Tuning a nanobody against RaiA

The target is ribosome-associated translation inhibitor RaiA, from the FCB group: MAVRINSRHTKLSDKTKDHIENACAKLDHFFDGIIDCEVVLERRKKHGTAVEIIVKVPHQTLVGRAESEDDNLFKSIDDAGDRVGTQLKKYHDKLVEHR

The starting nanobody, numbered sequentially along its chain, is: EVQLVESGGGLVQPGGSLRLSCAASGRTSRIRAAGWYRQAPGKGRELVAGIKLLLGRTGYADSVKGRFTISRDNAKNTLYLQMNSLRPEDTAVYYCAFRKRVPFDLSPGDVDYWGQGTLVTVSS

Predicted complex (target, then binder):
């Protein structure tokens, strides 16, 4: 799985990059055929940071989104990961059902 | 289970170069970070160079920065350490290390898999 970060208007600390890598690494537990993973971070004008985790699998693109009012970036990364992880599990379950 | 086998150690003169290799086998798809540690006589294991595999981020101990380069060959499932401008104080057993998680600044106790070690001796 290849991982890319696109951080608009924000330079990311090493600890934040570590957190992103760990969140993305969990996705392999749901489906080991992930083609590409892009994490997009965008600073919002009013508050917080919007996080999108965009996962490419055969024939589909899955997206998990999260944003936090309290500007808790690590929580937003985790929530986006959980949301795309749920989609990955559903995608994988449909594949094994159709054999 | 992951098995790591280091090679490329040996005796070299000060100023010389060596390239260490770490061949990985087994279930490596879950590995997220890899690195080289070294242990000199009477000292603990210390991190020399590391790579965080998903984003390809590298880091080096200050004592080797500019002289050592960590790299990988994904097709061969092999990790390398290119060691240039070797000094007597680089003499140590060098260990390949693999980790399932990506916390930076980990102690040796957070390594999931170790190789057997390869001896590097830098001597006149």
């Amino acid at each position: 799985m290849a991982v890319r970060i696109n951080s608009r208007h924000t330079k990311l600390s090493d600890k934040t990059k570590d957190h992103i890598e760990n969140a993305c690494a969990k996705l392999d537990h749901f489906f080991d055929g992930i083609i590409d993973c892009e994490v997009v971070l965008e600073r919002r004008k009013k508050h917080g940071t919007a996080v999108e985790i965009i996962v490419k699998v055969p024939h589909q693109t899955l997206v998990g989104r999260a944003e936090s009012e309290d500007d808790n970036l690590f929580k937003s990364i985790d929530d986006a990961g959980d949301r795309v992880g749920t989609q990955l599990k559903k995608y994988h379950d449909k594949l094994v059902e159709h054999r | 289970e992951v098995q790591l086998v280091e090679s490329g150690g040996g005796l070299v003169q000060p100023g010389g170069s060596l390239r260490l290799s770490c061949a990985a086998s087994g279930r490596t798809s879950r590995i997220r970070a890899a690195g080289w540690y070294r242990q000199a006589p009477g000292k603990g294991r210390e991190l020399v160079a590391g790579i965080k595999l998903l984003l390809g981020r590298t880091g080096y101990a200050d004592s080797v920065k500019g002289r050592f380069t960590i790299s990988r060959d994904n097709a061969k499932n092999t990790l390398y350490l290119q060691m240039n401008s070797l000094r007597p104080e680089d003499t140590a057993v060098y260990y390949c290390a693999f980790r399932k998680r990506v916390p930076f600044d980990l102690s040796p106790g957070d390594v999931d898999y170790w190789g057997q070690g390869t001896l590097v001796t830098v001597s006149s």

All structures and effects on binding described here come from computer predictions, not from measurements.

What happens with K52R, at a CDR2 lysine of the nanobody that forms a salt bridge with target Asp18?

Prediction: The variant ranks about the same, so the starting design remains the baseline, the best so far. Arg52 keeps the salt bridge, suggesting that either positive side chain serves here.

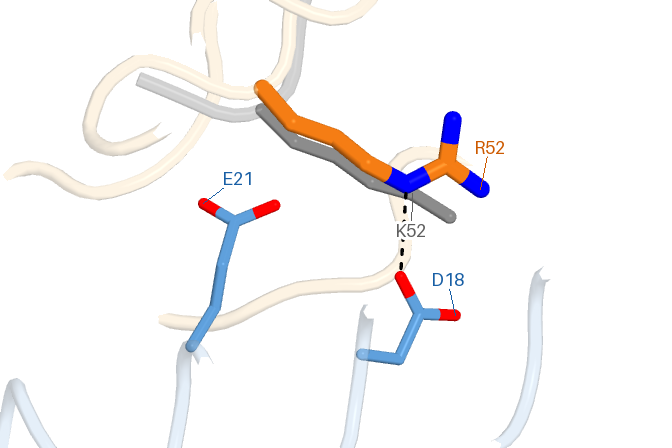
K52R beside target Asp18 and Glu21, with the old side chain gray, the new one orange and target residues blue. Only one of the repeated predictions is pictured each time, with dashes for its possible hydrogen bonds; only those that persist from model to model count as bonds in the text.

What about the reverse swap, R57K? Binder Arg57 lies against target Lys17 and forms salt bridges with Asp18 and Glu21 on the same helix.

Prediction: Computed binding goes down sharply, and the nanobody cannot be placed reliably. Lysine keeps the charge, so arginine's longer reach and broad tip, able to span neighboring acids, probably matter.

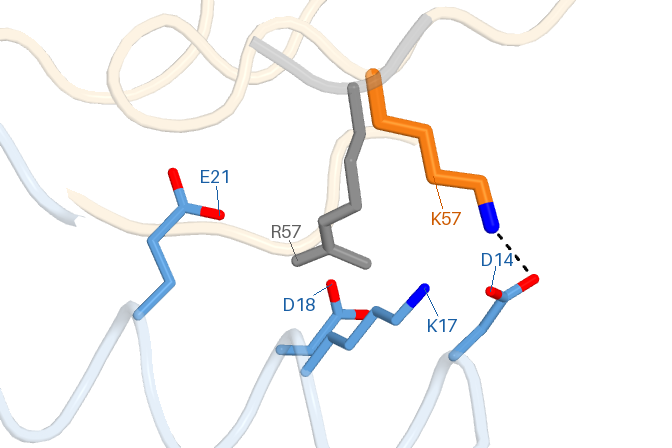
R57K with target Asp14, Lys17, Asp18 and Glu21.

How does R30S/R32H fare in CDR1? Binder Arg30 hydrogen-bonds to the backbone of target Asp28, while binder Arg32 pairs with that residue's charge and touches target Ala25.

Prediction: The ranking is essentially unchanged, and the baseline stays. Ser30 only grazes Asp28, but His32 hydrogen-bonds to it and still meets Ala25. A salt bridge here seems dispensable.

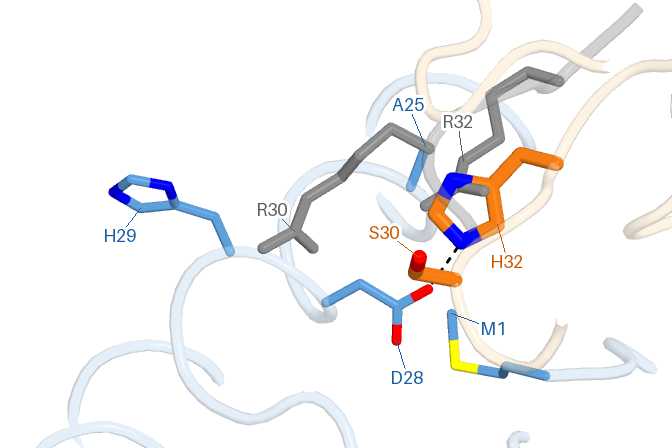
R30S/R32H near target Met1, Ala25, Asp28 and His29.

What does R101N do to a CDR3 position with no lasting target contact?

Prediction: Computed binding holds level, and the mutation is not kept. Asn101 finds no steady partner either, and contact shifts in CDR2 make little net difference.

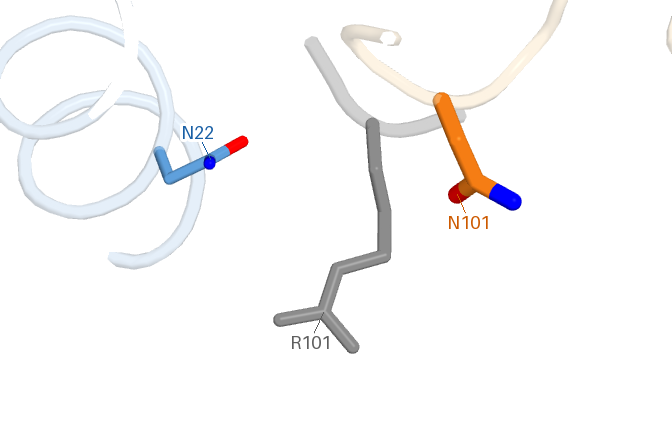
R101N near target Asn22.

What follows from L54E/R101A? Binder Leu54 nestles against target Val3, Glu21 and Ala25, while binder Arg101 has no regular partner.

Prediction: This design ranks far worse, with no dependable binding orientation. A likely cause is the negative charge placed in a largely nonpolar patch beside Glu21, although the trial does not separate the mutations.

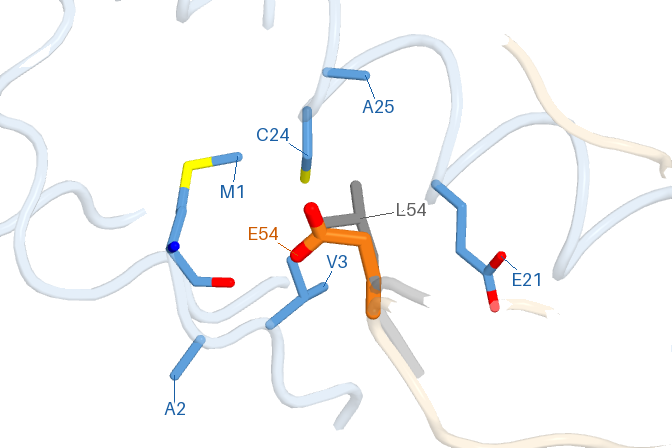
L54E among target Met1, Val3, Glu21, Cys24 and Ala25.

How does R57N compare, putting a neutral amide where arginine meets target Lys17, Asp18 and Glu21?

Prediction: It is a much poorer predicted binder, and its placement is uncertain. Asparagine presumably lacks both the length and the charge to engage these acids.

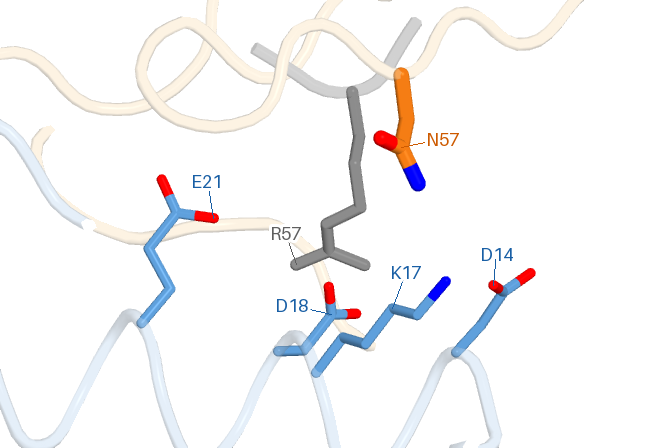
R57N facing target Asp14, Lys17, Asp18 and Glu21.

What comes of A34T, which enlarges a CDR1 alanine that has no steady contact with the target?

Prediction: The modelled interface improves, and A34T joins the baseline. Thr34 makes no steady contact itself, but binder Leu54 gains a backbone-to-backbone hydrogen bond with target Val3, and binder Leu55 reaches target Arg4. Threonine may act indirectly, by adjusting how CDR2 sits.

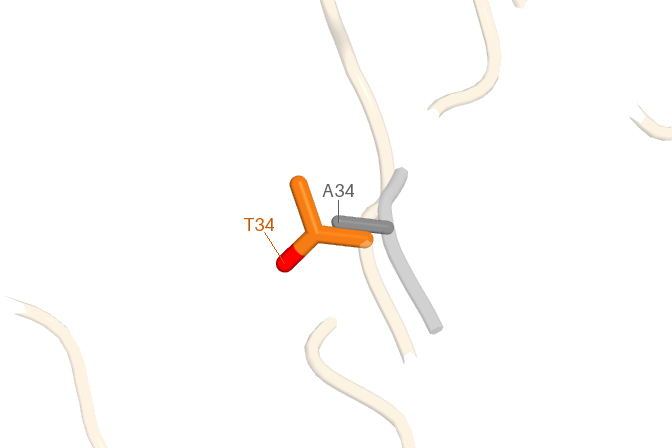
A34T, with no target residue close enough to draw.

What is the effect of R32N/L55K? Binder Arg32 engages target Ala25 and Asp28. Binder Leu55 rests against target Val3, Arg4, Ile5 and Glu21, and its backbone hydrogen-bonds to that glutamate.

Prediction: The pair ranks far lower than the new baseline and yields no convincing complex. Burying lysine's charge against valine and isoleucine is a plausible cause, though Asn32 may contribute.

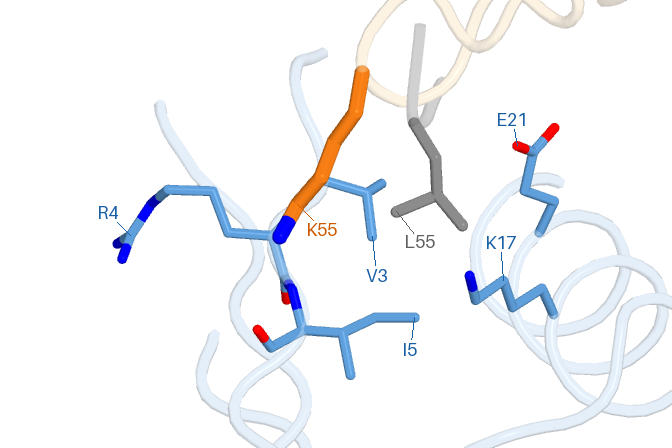
L55K laid onto the earlier design's pose, with target Val3, Arg4, Ile5, Lys17 and Glu21.

And L55P alone, replacing the same leucine against target Val3, Arg4, Ile5 and Glu21?

Prediction: The modelled interface deteriorates severely, leaving the nanobody's position unresolved. Proline probably cannot fill leucine's space and may bend the loop. It also has no backbone NH to offer Glu21.

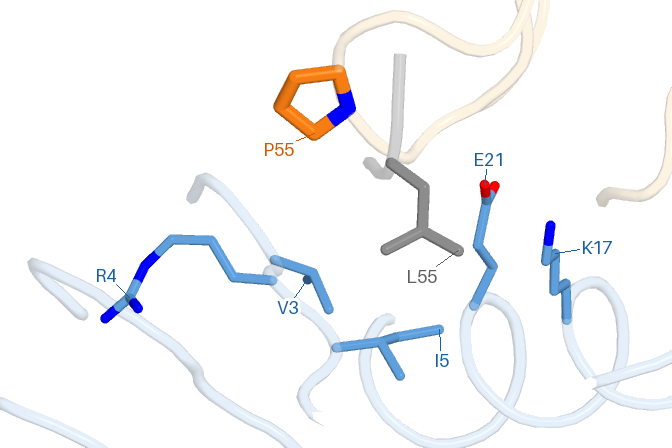
L55P overlaid on the earlier design's pose, beside target Val3, Arg4, Ile5, Lys17 and Glu21.

What does P103A change, at a CDR3 proline that only brushes target Asp18?

Prediction: The design ranks on a par with the baseline and is not carried forward. Ala103 is just as peripheral. Binder Phe104 picks up target Lys15 while binder Leu55 loses target Arg4, perhaps an even trade.

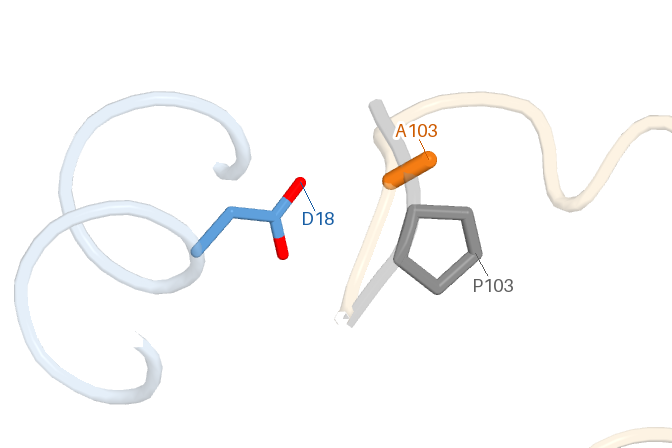
P103A next to target Asp18.

Where does L54Q land? Binder Leu54 now contacts target Met1, Val3, Glu21, Cys24 and Ala25, and shares a backbone hydrogen bond with Val3.

Prediction: Computed binding drops steeply, and no reliable arrangement emerges. Glutamine is uncharged and is the only mutation, so this patch appears to need a hydrophobic side chain, beyond simply disfavoring a negative one.

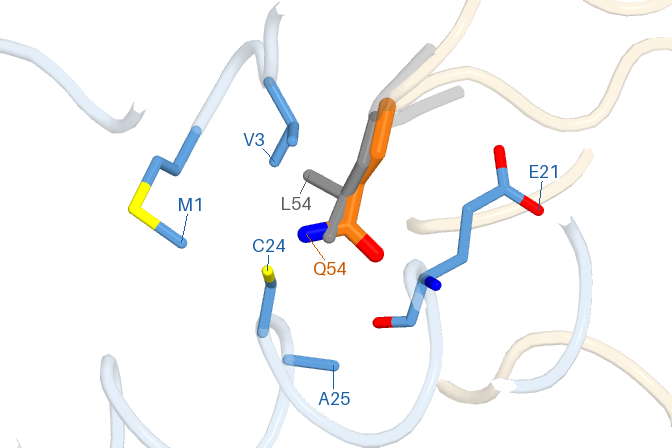
L54Q amid target Met1, Val3, Glu21, Cys24 and Ala25.

How does R57N behave with Thr34 in place? The arginine being replaced still touches target Lys17 and pairs with Asp18 and Glu21.

Prediction: Again it ranks far worse, without a trustworthy fit. Thr34 apparently cannot make up for losing those salt bridges.

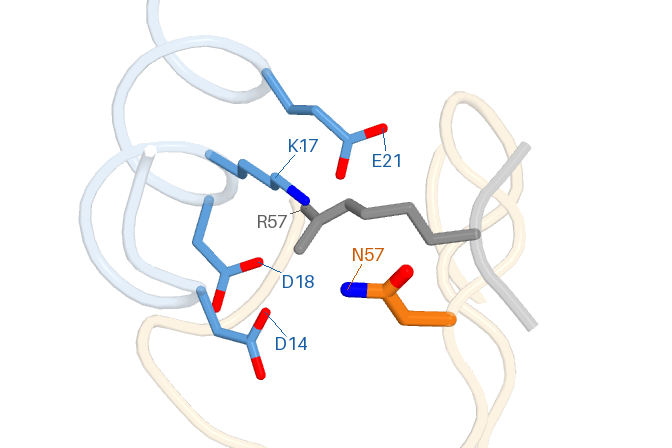
R57N alongside target Asp14, Lys17, Asp18 and Glu21.

What happens with R32Y/R99A? Binder Arg32 touches target Ala25, hydrogen-bonds to its backbone and forms a salt bridge with target Asp28. Arg99, in CDR3, has no consistent target contact.

Prediction: This is a better predicted binder, and both mutations enter the baseline. Tyr32 lies against Ala25 and hydrogen-bonds to Asp28, while Ala99 stays unengaged. Binder Val102 shifts from target Asp18 and Glu21 to Ala25. Tyrosine's ring and hydroxyl plausibly suit an alanine next to an acid, but either mutation could be responsible.

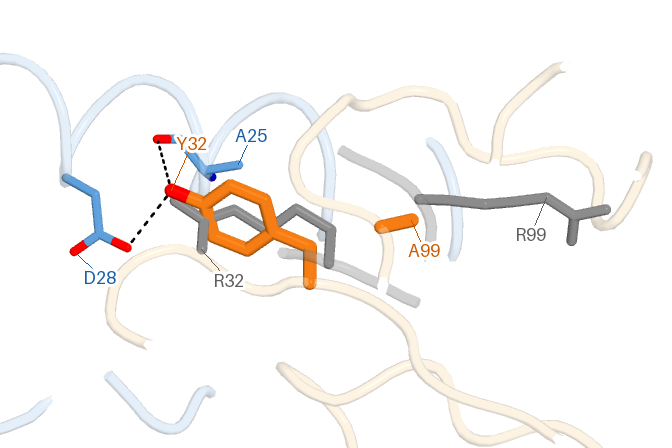
R32Y/R99A with target Ala25 and Asp28.

How does R57S/P103L turn out? It replaces the arginine spanning target Lys17, Asp18 and Glu21, and a proline that now skims target Asn22.

Prediction: The variant ranks much lower. Leu103 contacts Asp18, but Ser57 hardly reaches Glu21, and binder Leu54 loses its backbone bond to target Val3. The missing salt bridges are the likeliest explanation, given the other Arg57 trials.

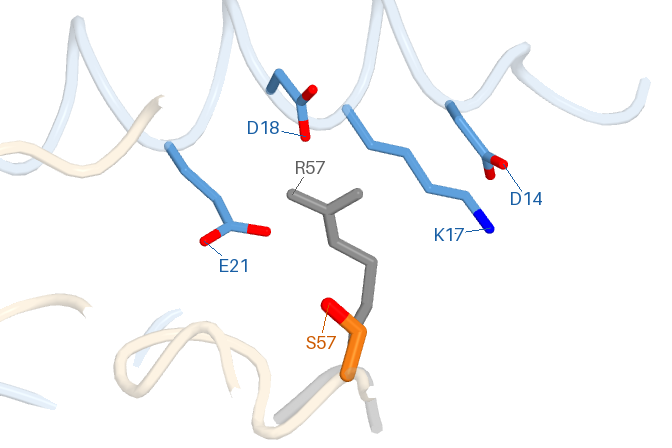
R57S opposite target Asp14, Lys17, Asp18 and Glu21.

What about T58I/L106G, at CDR2 and CDR3 positions that both lack steady target contacts?

Prediction: Computed binding goes up greatly, making this the baseline. Neither new residue holds the target directly, but binder Arg57 adds a salt bridge to target Asp14, and binder Val102 and Pro103 meet target Glu21 and Asp18, respectively. The loops may settle differently, though the contacts do not reveal how, or which mutation matters.

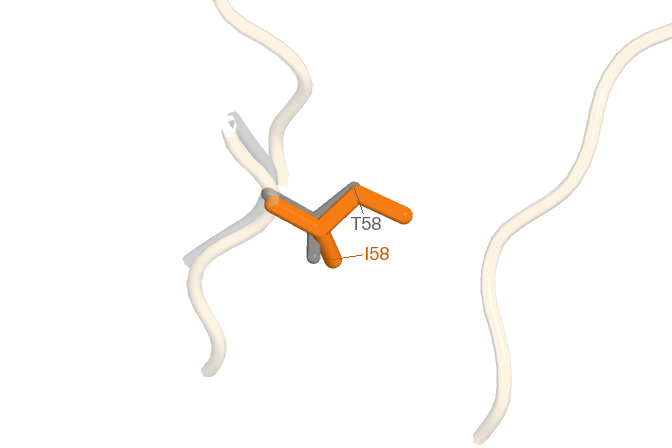
T58I, with no target residue near enough to show.

What results from L54T/L55G? Binder Leu54 covers target Met1, Val3, Glu21 and Ala25, binder Leu55 covers target Val3, Ile5, Lys17 and Glu21, and both make backbone hydrogen bonds.

Prediction: The design ranks far worse, with no well-defined complex, and the baseline stands. The smaller residues probably give up much of the hydrophobic contact, and glycine may loosen the loop.

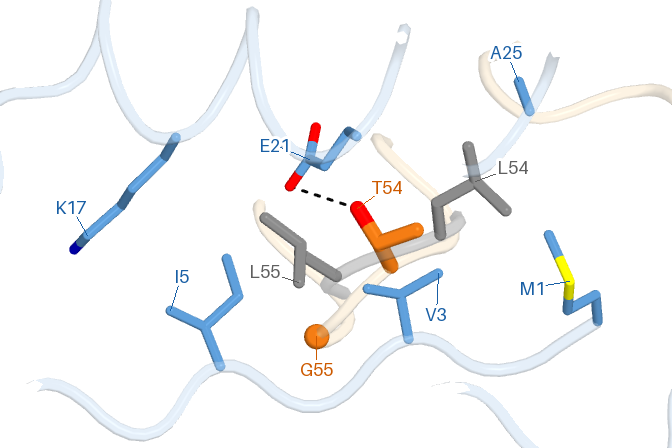
L54T/L55G by target Met1, Val3, Ile5, Lys17, Glu21 and Ala25.

The best design overall carries R32Y/A34T/T58I/R99A/L106G, ranks far better than the start and has a confidently modelled interface: EVQLVESGGGLVQPGGSLRLSCAASGRTSRIYATGWYRQAPGKGRELVAGIKLLLGRIGYADSVKGRFTISRDNAKNTLYLQMNSLRPEDTAVYYCAFAKRVPFDGSPGDVDYWGQGTLVTVSS

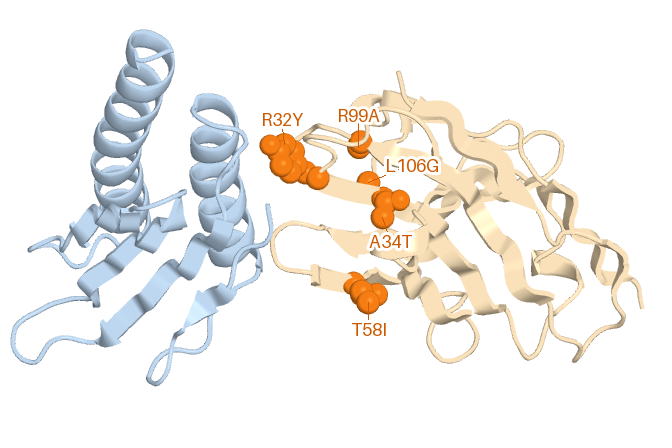
The final complex, with the target pale blue, the nanobody pale orange and side chains that differ from the start as orange spheres.

For this face of RaiA, the predictions favor a binder anchored by CDR2. Leu54 and Leu55 supply bulky hydrophobic side chains around target Val3, Ile5 and Ala25, along with backbone hydrogen bonds. Binder Arg57 spans the target's acidic Asp14, Asp18 and Glu21, supported by lysine or arginine at position 52.

The edges are more forgiving. Binder position 32 accepts arginine, histidine or tyrosine, each touching target Ala25 and bonding to Asp28, while binder Val102 and Pro103 add contact along the helix. Positions without direct contacts can also raise predicted binding, as A34T and the T58I/L106G pair do. The predictions argue against polar, charged or small replacements for the leucine pair, proline at 55, and giving up Arg57, even for lysine.